The target is a bacterial DUF3303 domain-containing protein.

Target sequence: MDKETQMLTIFFRHDQSKSLDEIQAHLRANGFWRDFPPEGMEIVSWVVMMGIGHVVTLRLPQSRLRELNMIVEKKAWKAFTTEFYPTYDFLPHYQQFHAEAAARD

Starting binder sequence: SDEDAPVPEAVVAGMFFRLSKTFTRLFPRHLNSGDPEIHRLVLRASRLLEALQTEAYDSKRLYRRLKRQIIETLRRIAQ

The two are predicted to dock like this:
């Protein structure tokens, strides 16, 4: 694992004052689908939480965090409100805990 | 030795909840930082919190060390 990479989750919450058509027009006009995420960042997962918006987990060099945030502001602002959360992958920890529980039983 | 005794999972979980909440409140202030030291501290906090949640129950010595390191790292991020 690269010591300088950060896992990060972004919530793109729908702006309830806008129609879906307005949101799509804004994203298309700003090039969101072309530019997000910046090249060289990994999309770990991308889901839609129905009724909420998009939840995107990325892995990126920590030094590129400002670049990422600027793209989000320029390309997604006004279509979404956004929240950023530092993240780590729990699946390997779950697998270990699960295996340990099975061995005790 | 008593320093090598396990820590109850509830104690670790409570501490993880408190410290991770503080970290997530501080994190957005630094989204636009170009300072490499801030980047290093944020990544360090992330990794220490992961270790607290997954490893700290093994011994009181490890738990206390991780707790102290996280608190110190968060104070520096808050500056």

All structures here are predicted, and every statement about binding is computed from their interfaces rather than measured.

The first candidate carries L31Y, which is expected to lower affinity relative to the parent, meaning the best design so far and here the starting binder. In the parent, L31 lies in the loop between the binder's first and second helices and rests against target L65, N69 and F84. With tyrosine there, the binder cannot be placed reliably, which suggests that this largely nonpolar site has little room for a bulkier, hydroxyl-bearing ring. Leucine stays.

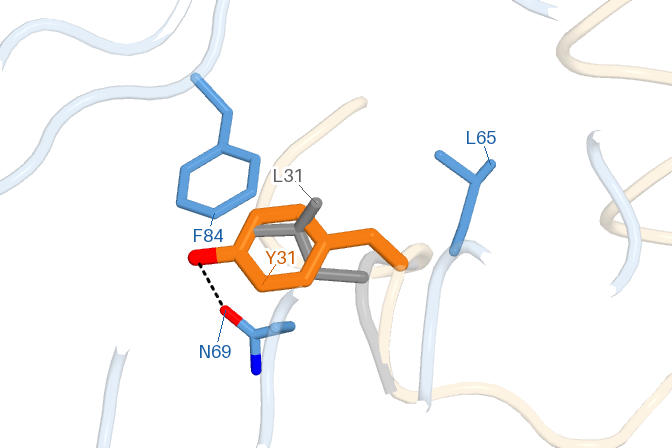
Binder edit L31Y beside target L65, N69 and F84, with the old side chain in gray, the new one in orange and target residues in blue. The close-ups each come from a single predicted structure, whose polar contacts are dashed; the text follows the consensus of the predictions, so the two can differ.

Once L52F and T54V are in the sequence, predicted affinity is essentially unchanged. Both lie in helix 2, where position 52 makes no consistent contact as either leucine or phenylalanine. Valine at 54, close to threonine in shape, keeps the contact with target H93 and also reaches F97. The added contact brings no evident benefit, and neither edit is carried forward.

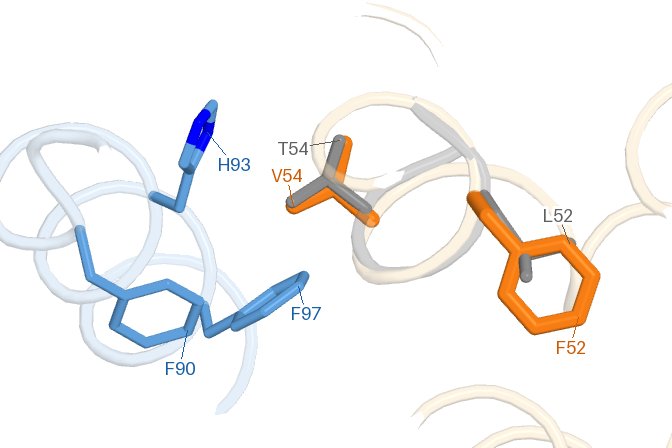
Binder edits T54V and L52F, with target F90, H93 and F97.

What G34A and E50L produce together is much weaker predicted binding. The parent's loop residue G34 only grazes target R66, whereas its E50, in helix 2, lies against target Y88 and H93 and hydrogen bonds to the histidine. The candidate has no dependable pose and is dropped. Leucine cannot make that bond, and alanine may restrict a loop that needs glycine's flexibility, so either edit could be responsible.

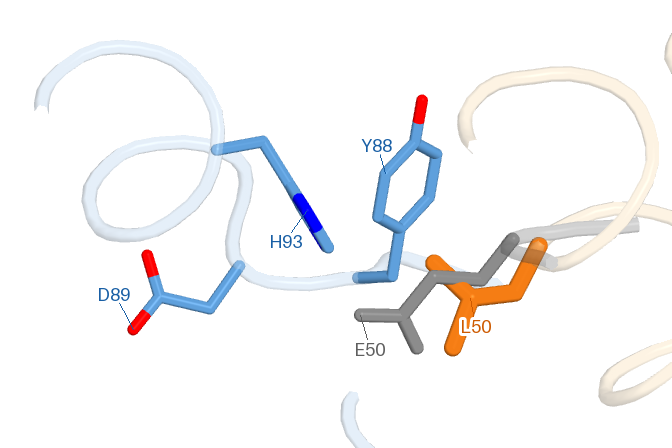
Binder edit E50L, with target Y88, D89 and H93.

The binder is next altered by F16N and S33L. Its modelled grip on the target is thereby greatly loosened, and the parent stands. Binder F16, in helix 1, normally meets target Y88, while S33 in the loop just brushes target R66. Removing an aromatic contact and putting a greasy side chain at the edge of the interface could both be costly, but the resulting complex is too uncertain to distinguish them.

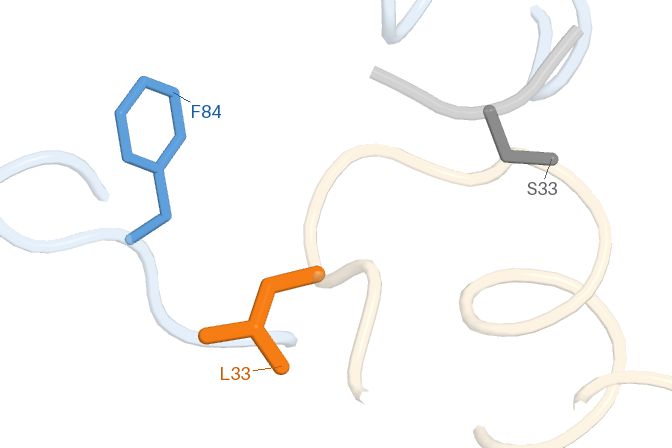
Binder edit S33L, with the candidate laid onto the parent's pose and target F84 drawn.

Q53H and D58K in the binder are expected to raise affinity for the target. In helix 2, histidine at 53 preserves glutamine's hydrogen bond to target Y88 and adds packing against target F90, which binder T54 now also touches. Lysine at 58 comes just within reach of target Q96, where aspartate had no regular partner. A ring that can also hydrogen bond plausibly suits this aromatic patch, although the edits are not tested separately. Both enter the parent.

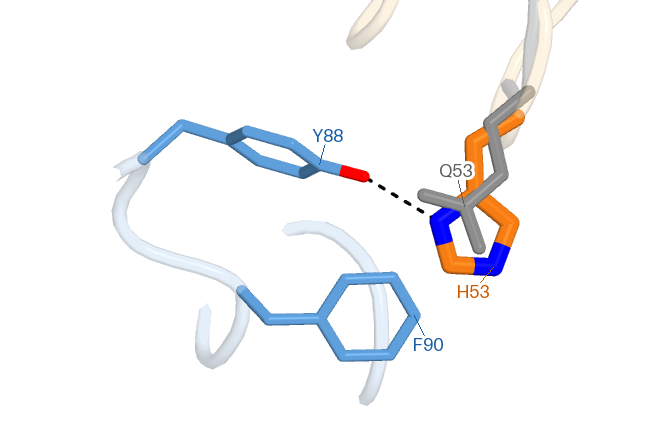
Binder edit Q53H, with target Y88 and F90.

Once P28N is in the sequence, affinity is predicted to be much higher. Proline at this helix 1 position has no lasting contact with the target, but asparagine lies against target F84 and hydrogen bonds to its backbone. Nearby, binder T24 gains contact with target P86, and binder F27 with target Q6. The amide probably satisfies an exposed backbone group on the target strand, and removing proline may also help the helix settle. This single edit accounts for the gain and is kept.

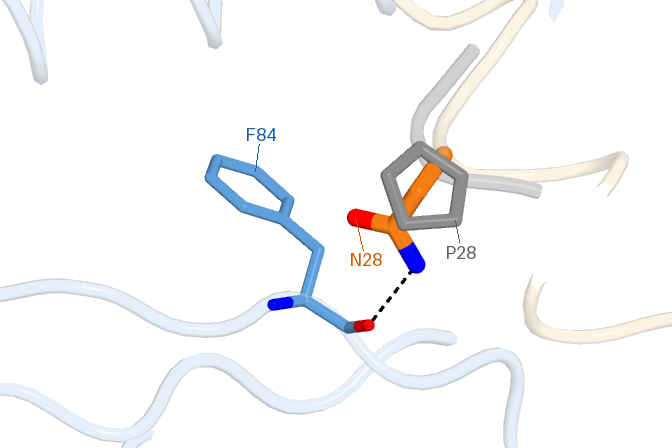
Binder edit P28N beside target F84.

What S46E and T54S produce, in the model, is far weaker binding. Glutamate at 46 in helix 2 still hydrogen bonds to target Q6, while serine at 54 keeps target H93 but loses F90. Along the same helix, binder H39 and V42 lose their packing against target S63 and Q62, respectively, and binder R47 loses its bond to the backbone of target T5. The longer glutamate may displace the helix, or threonine's methyl group may be missed. Neither edit is retained.

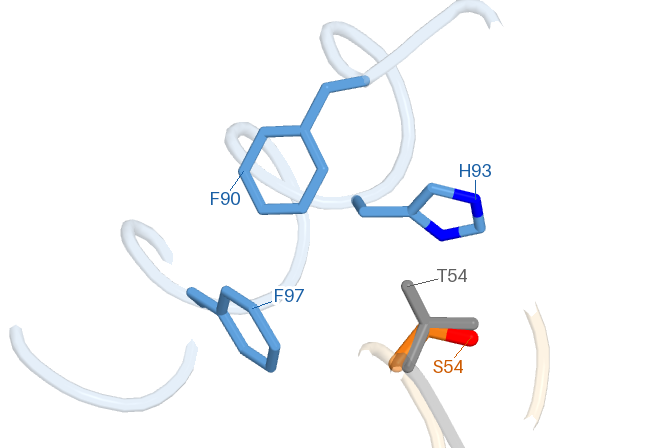
Binder edit T54S, with target F90, H93 and F97.

The binder is altered by T24F and H53F, and its predicted hold is thereby loosened. Phenylalanine at 24 touches target Y85 but gives up threonine's contact with P86. At 53, phenylalanine meets target F90 and F97 but cannot form histidine's hydrogen bond to Y88. Binder L43 also parts from target Q62, and binder T54 from target F90. The extra aromatic surface apparently fails to repay these losses, so the parent is kept.

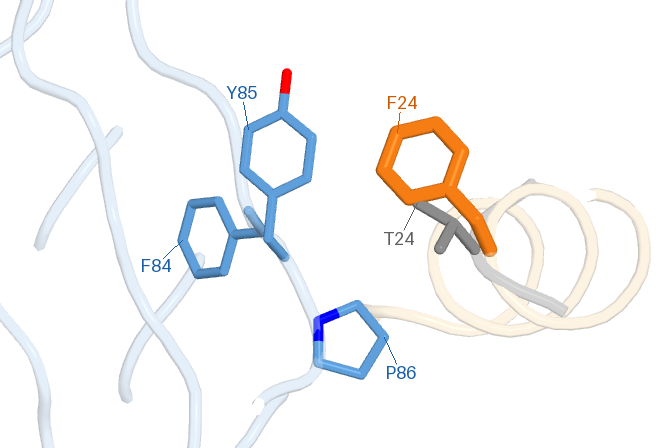
Binder edit T24F, with target F84, Y85 and P86.

H39S and E50F are expected to lower affinity sharply. Binder H39, in helix 2, sits against target Q62 and S63, whereas the short serine scarcely reaches Q62. Phenylalanine at 50 retains target Y88 but loses both the packing and the hydrogen bond with H93, and binder Y57 no longer bonds to target E100. Contacts thus thin out at separate places along the helix, which may explain the size of the decline. The pair is discarded.

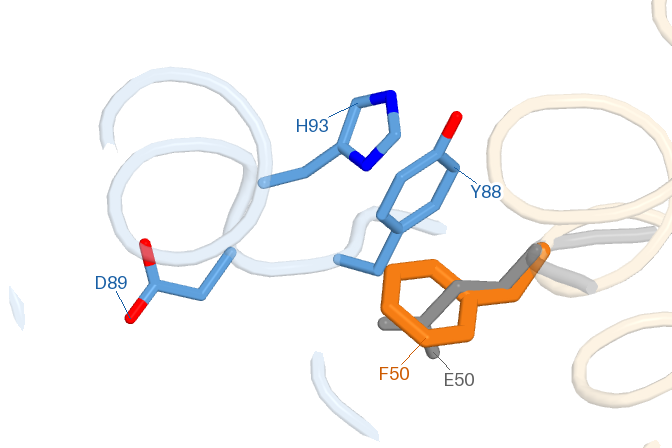
Binder edit E50F, with target Y88, D89 and H93.

With F27V and L31H in the sequence, computed affinity is far lower. The parent's F27, in helix 1, spans target Q6, L8, L65 and P86, and its L31 covers target L65, N69 and F84 while making a backbone hydrogen bond with R66. No convincing complex emerges for the candidate, which is set aside. Shortening one side chain and making its neighbour polar probably undermines their shared hydrophobic patch.

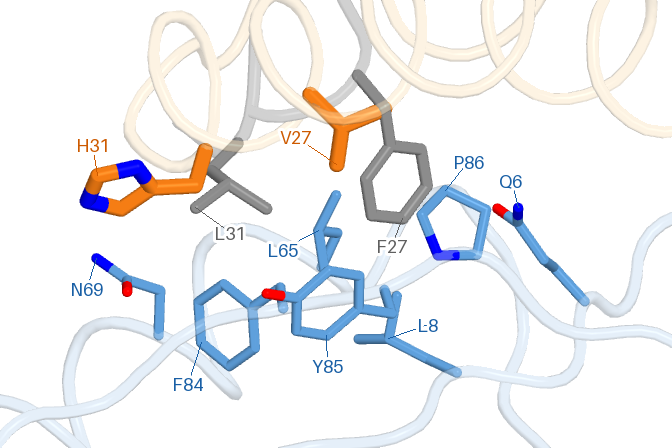
Binder edits L31H and F27V, with target Q6, L8, L65, N69, F84, Y85 and P86.

What E50L and Y57G produce is much weaker modelled binding. Leucine at 50 stays against target Y88 and H93 but lacks the hydrogen bond. Glycine at 57 gives up tyrosine's contact with target F97 and its bond to E100, and may also destabilize helix 2. Since both positions lose polar interactions, the penalty cannot be assigned to either alone, and the parent continues unchanged.

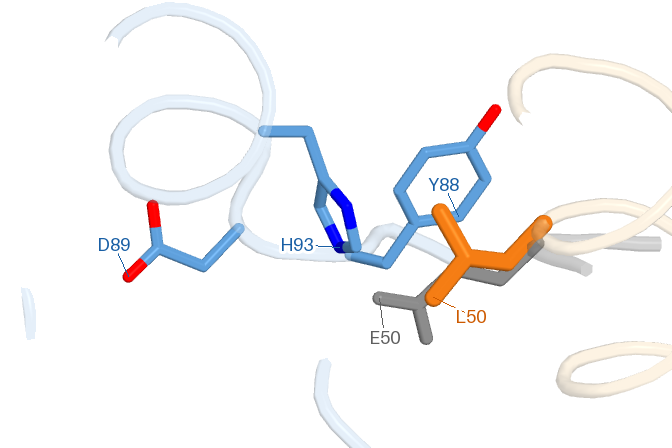
Binder edit E50L beside target Y88, D89 and H93.

The binder is altered by V42Y and E50Y. Its grip is predicted to slacken greatly, and neither edit is adopted. Tyrosine at 42 contacts target L65 in place of Q62, while tyrosine at 50 reproduces glutamate's contacts, including the bond to target H93. Binder R47 gains a salt bridge with target E4, but binder T24 loses target P86, and binder F27 and L43 both lose target Q6. The large rings may wedge the surfaces apart, or glutamate's charge may matter beyond its hydrogen bond.

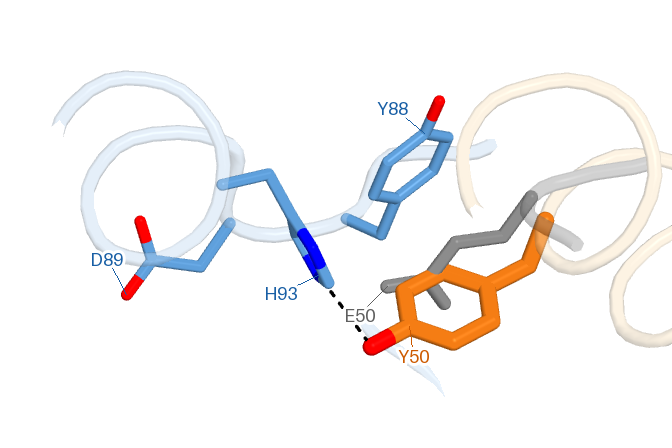
Binder edit E50Y, with target Y88, D89 and H93.

F27L and V42I are expected to leave affinity roughly intact. Leucine at 27 keeps target L8 and P86 but not Q6 or L65, and isoleucine at 42 meets target Q62 as valine does. Binder H39 exchanges its contact with target S63 for one with L65 and a hydrogen bond to Q62, perhaps compensating for the smaller residue at 27. An aromatic ring there seems dispensable in this combination, but without a gain the parent remains.

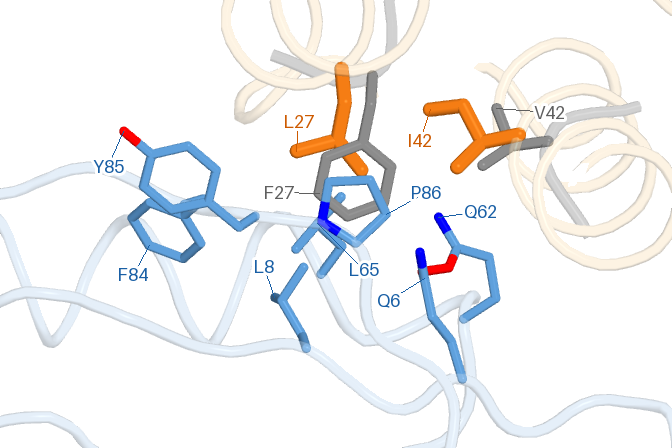
Binder edits F27L and V42I, with target Q6, L8, Q62, L65, F84, Y85 and P86.

Once T24L and E50I are present, predicted affinity is lower. Leucine at 24 keeps threonine's partners, target Y85 and P86, whereas isoleucine at 50 holds target Y88 and loses H93. Binder T54 shifts from target F90 to Y88, and binder F16 and F27 lose target Y88 and L8, respectively. The missing histidine interaction and the disturbed packing are both plausible causes, and the edits go no further.

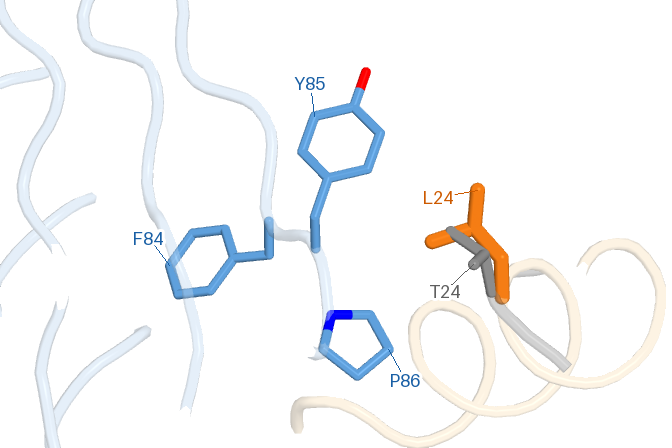
Binder edit T24L, with target F84, Y85 and P86.

What F27Y and V42M produce is tighter predicted binding. Tyrosine at 27 keeps target L8, L65 and P86 and trades Q6 for Q62, to which it also hydrogen bonds. Methionine at 42 only skims target Q6, Q62 and L65, where valine rested on Q62. Binder H39 now reaches target L65 and bonds to both the side chain and backbone of Q62. A polar network beside preserved hydrophobic packing may explain the gain, which belongs to the pair. This candidate becomes the parent.

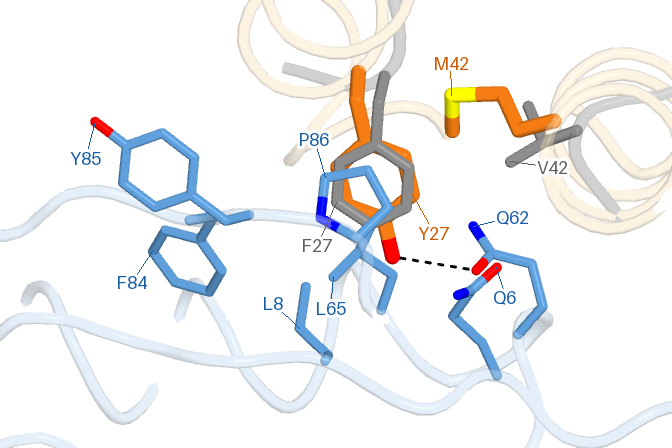
Binder edits F27Y and V42M, with target Q6, L8, Q62, L65, F84, Y85 and P86.

The binder is altered by T54V alone, and its modelled grip stays about as it was. Valine lies against target F90 and H93 just as threonine does. Because the edit exchanges a hydroxyl for a methyl while preserving the branched shape, the hydroxyl appears to contribute little here. The parent keeps threonine.

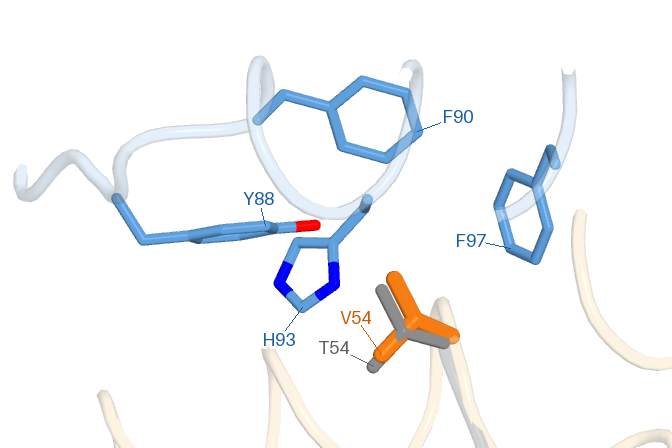
Binder edit T54V, with target Y88, F90, H93 and F97.

N28E and H30K, both in helix 1, are expected to lower affinity for the target. Glutamate at 28 still bonds to the backbone of target F84 but lacks asparagine's packing against that residue. Lysine at 30 loses histidine's faint contact with target L65. The shorter, neutral amide may fit the strand better, although a cost from lysine cannot be excluded. Neither edit is kept.

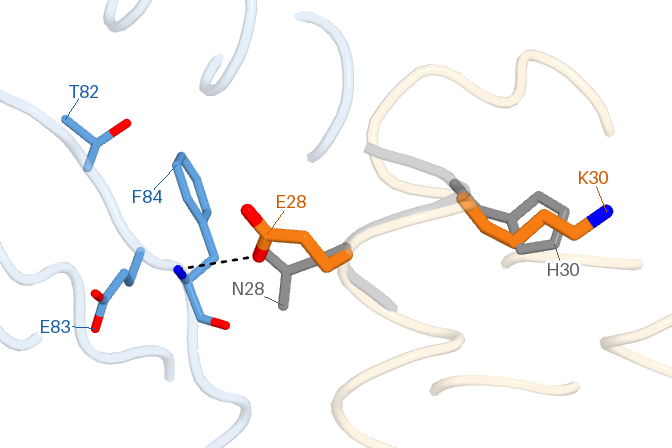
Binder edits N28E and H30K, with target T82, E83 and F84.

Once Y27F and R47E are in the sequence, affinity is predicted to fall steeply. Phenylalanine at 27 regains target Q6 but loses Q62. Arginine at 47 donates hydrogen bonds to the backbone of target D2 and T5, a role glutamate cannot fill, and the position disengages. Binder H39 also loses a bond to target Q62, and binder L43 and S46 lose their interactions with target Q6. Since earlier parents accommodate phenylalanine at 27, the charge reversal is the likelier main cause, though it is not isolated. The parent stands.

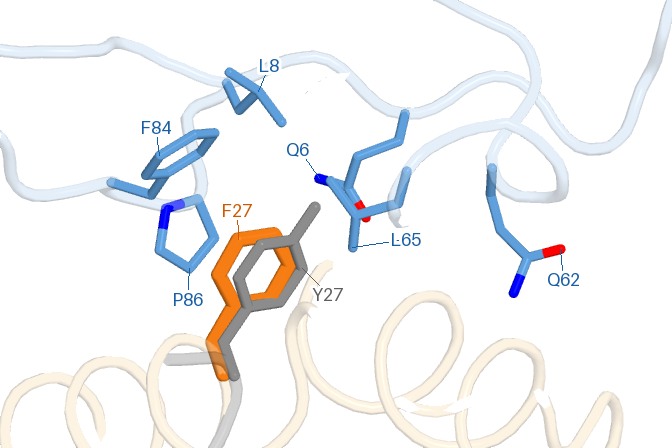
Binder edit Y27F, with target Q6, L8, Q62, L65, F84 and P86.

What T24W and E50M produce is weaker computed binding. Tryptophan at 24 keeps target Y85 and bonds to the backbone of F84, but loses P86. Methionine at 50 touches target Y88, as binder T54 now does, but makes no contact with target H93. The new interactions apparently do not offset those surrendered, and the candidate is not adopted.

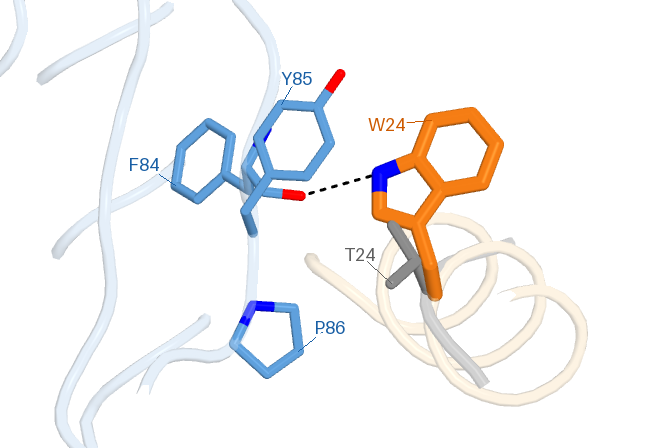
Binder edit T24W, with target F84, Y85 and P86.

The best design overall carries F27Y, P28N, V42M, Q53H and D58K. Its interface is modelled with confidence, and it is predicted to bind far better than the starting binder.

Final binder sequence: SDEDAPVPEAVVAGMFFRLSKTFTRLYNRHLNSGDPEIHRLMLRASRLLEALHTEAYKSKRLYRRLKRQIIETLRRIAQ

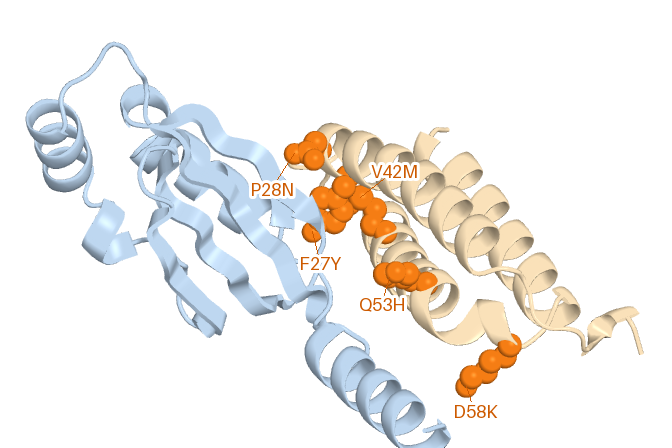
The whole final complex, with the target in pale blue, the binder in pale orange and side chains that differ from the start as orange spheres.

The predictions favor a binder that covers the target's nonpolar patch at L8, L65, F84 and P86 and places hydrogen bonds around it. On the binder, this means leucine at 31 and a sizeable hydrophobic residue at 27, preferably tyrosine paired with methionine at 42, so that Y27 and H39 both bond to target Q62. Asparagine at 28, against the backbone of target F84, has the clearest individual support. Along helix 2, the favored residues are serine at 46 for target Q6 and arginine at 47 for the target's N-terminal backbone. The target's aromatic surface of Y88, F90, H93 and F97 is best met by binder F16, E50, H53 and Y57, with a small branched residue, threonine or valine, at 54.

The predictions disfavor tyrosine at binder position 31. They also argue against bulky residues at 24, glutamate at 28, 46 or 47, hydrophobic or aromatic replacements for E50, and trimming the side chains at 16, 39, 54 or 57, although all of that evidence comes from paired edits. In general, they favor side chains that combine a close fit with a specific polar partner over those that only add hydrophobic bulk.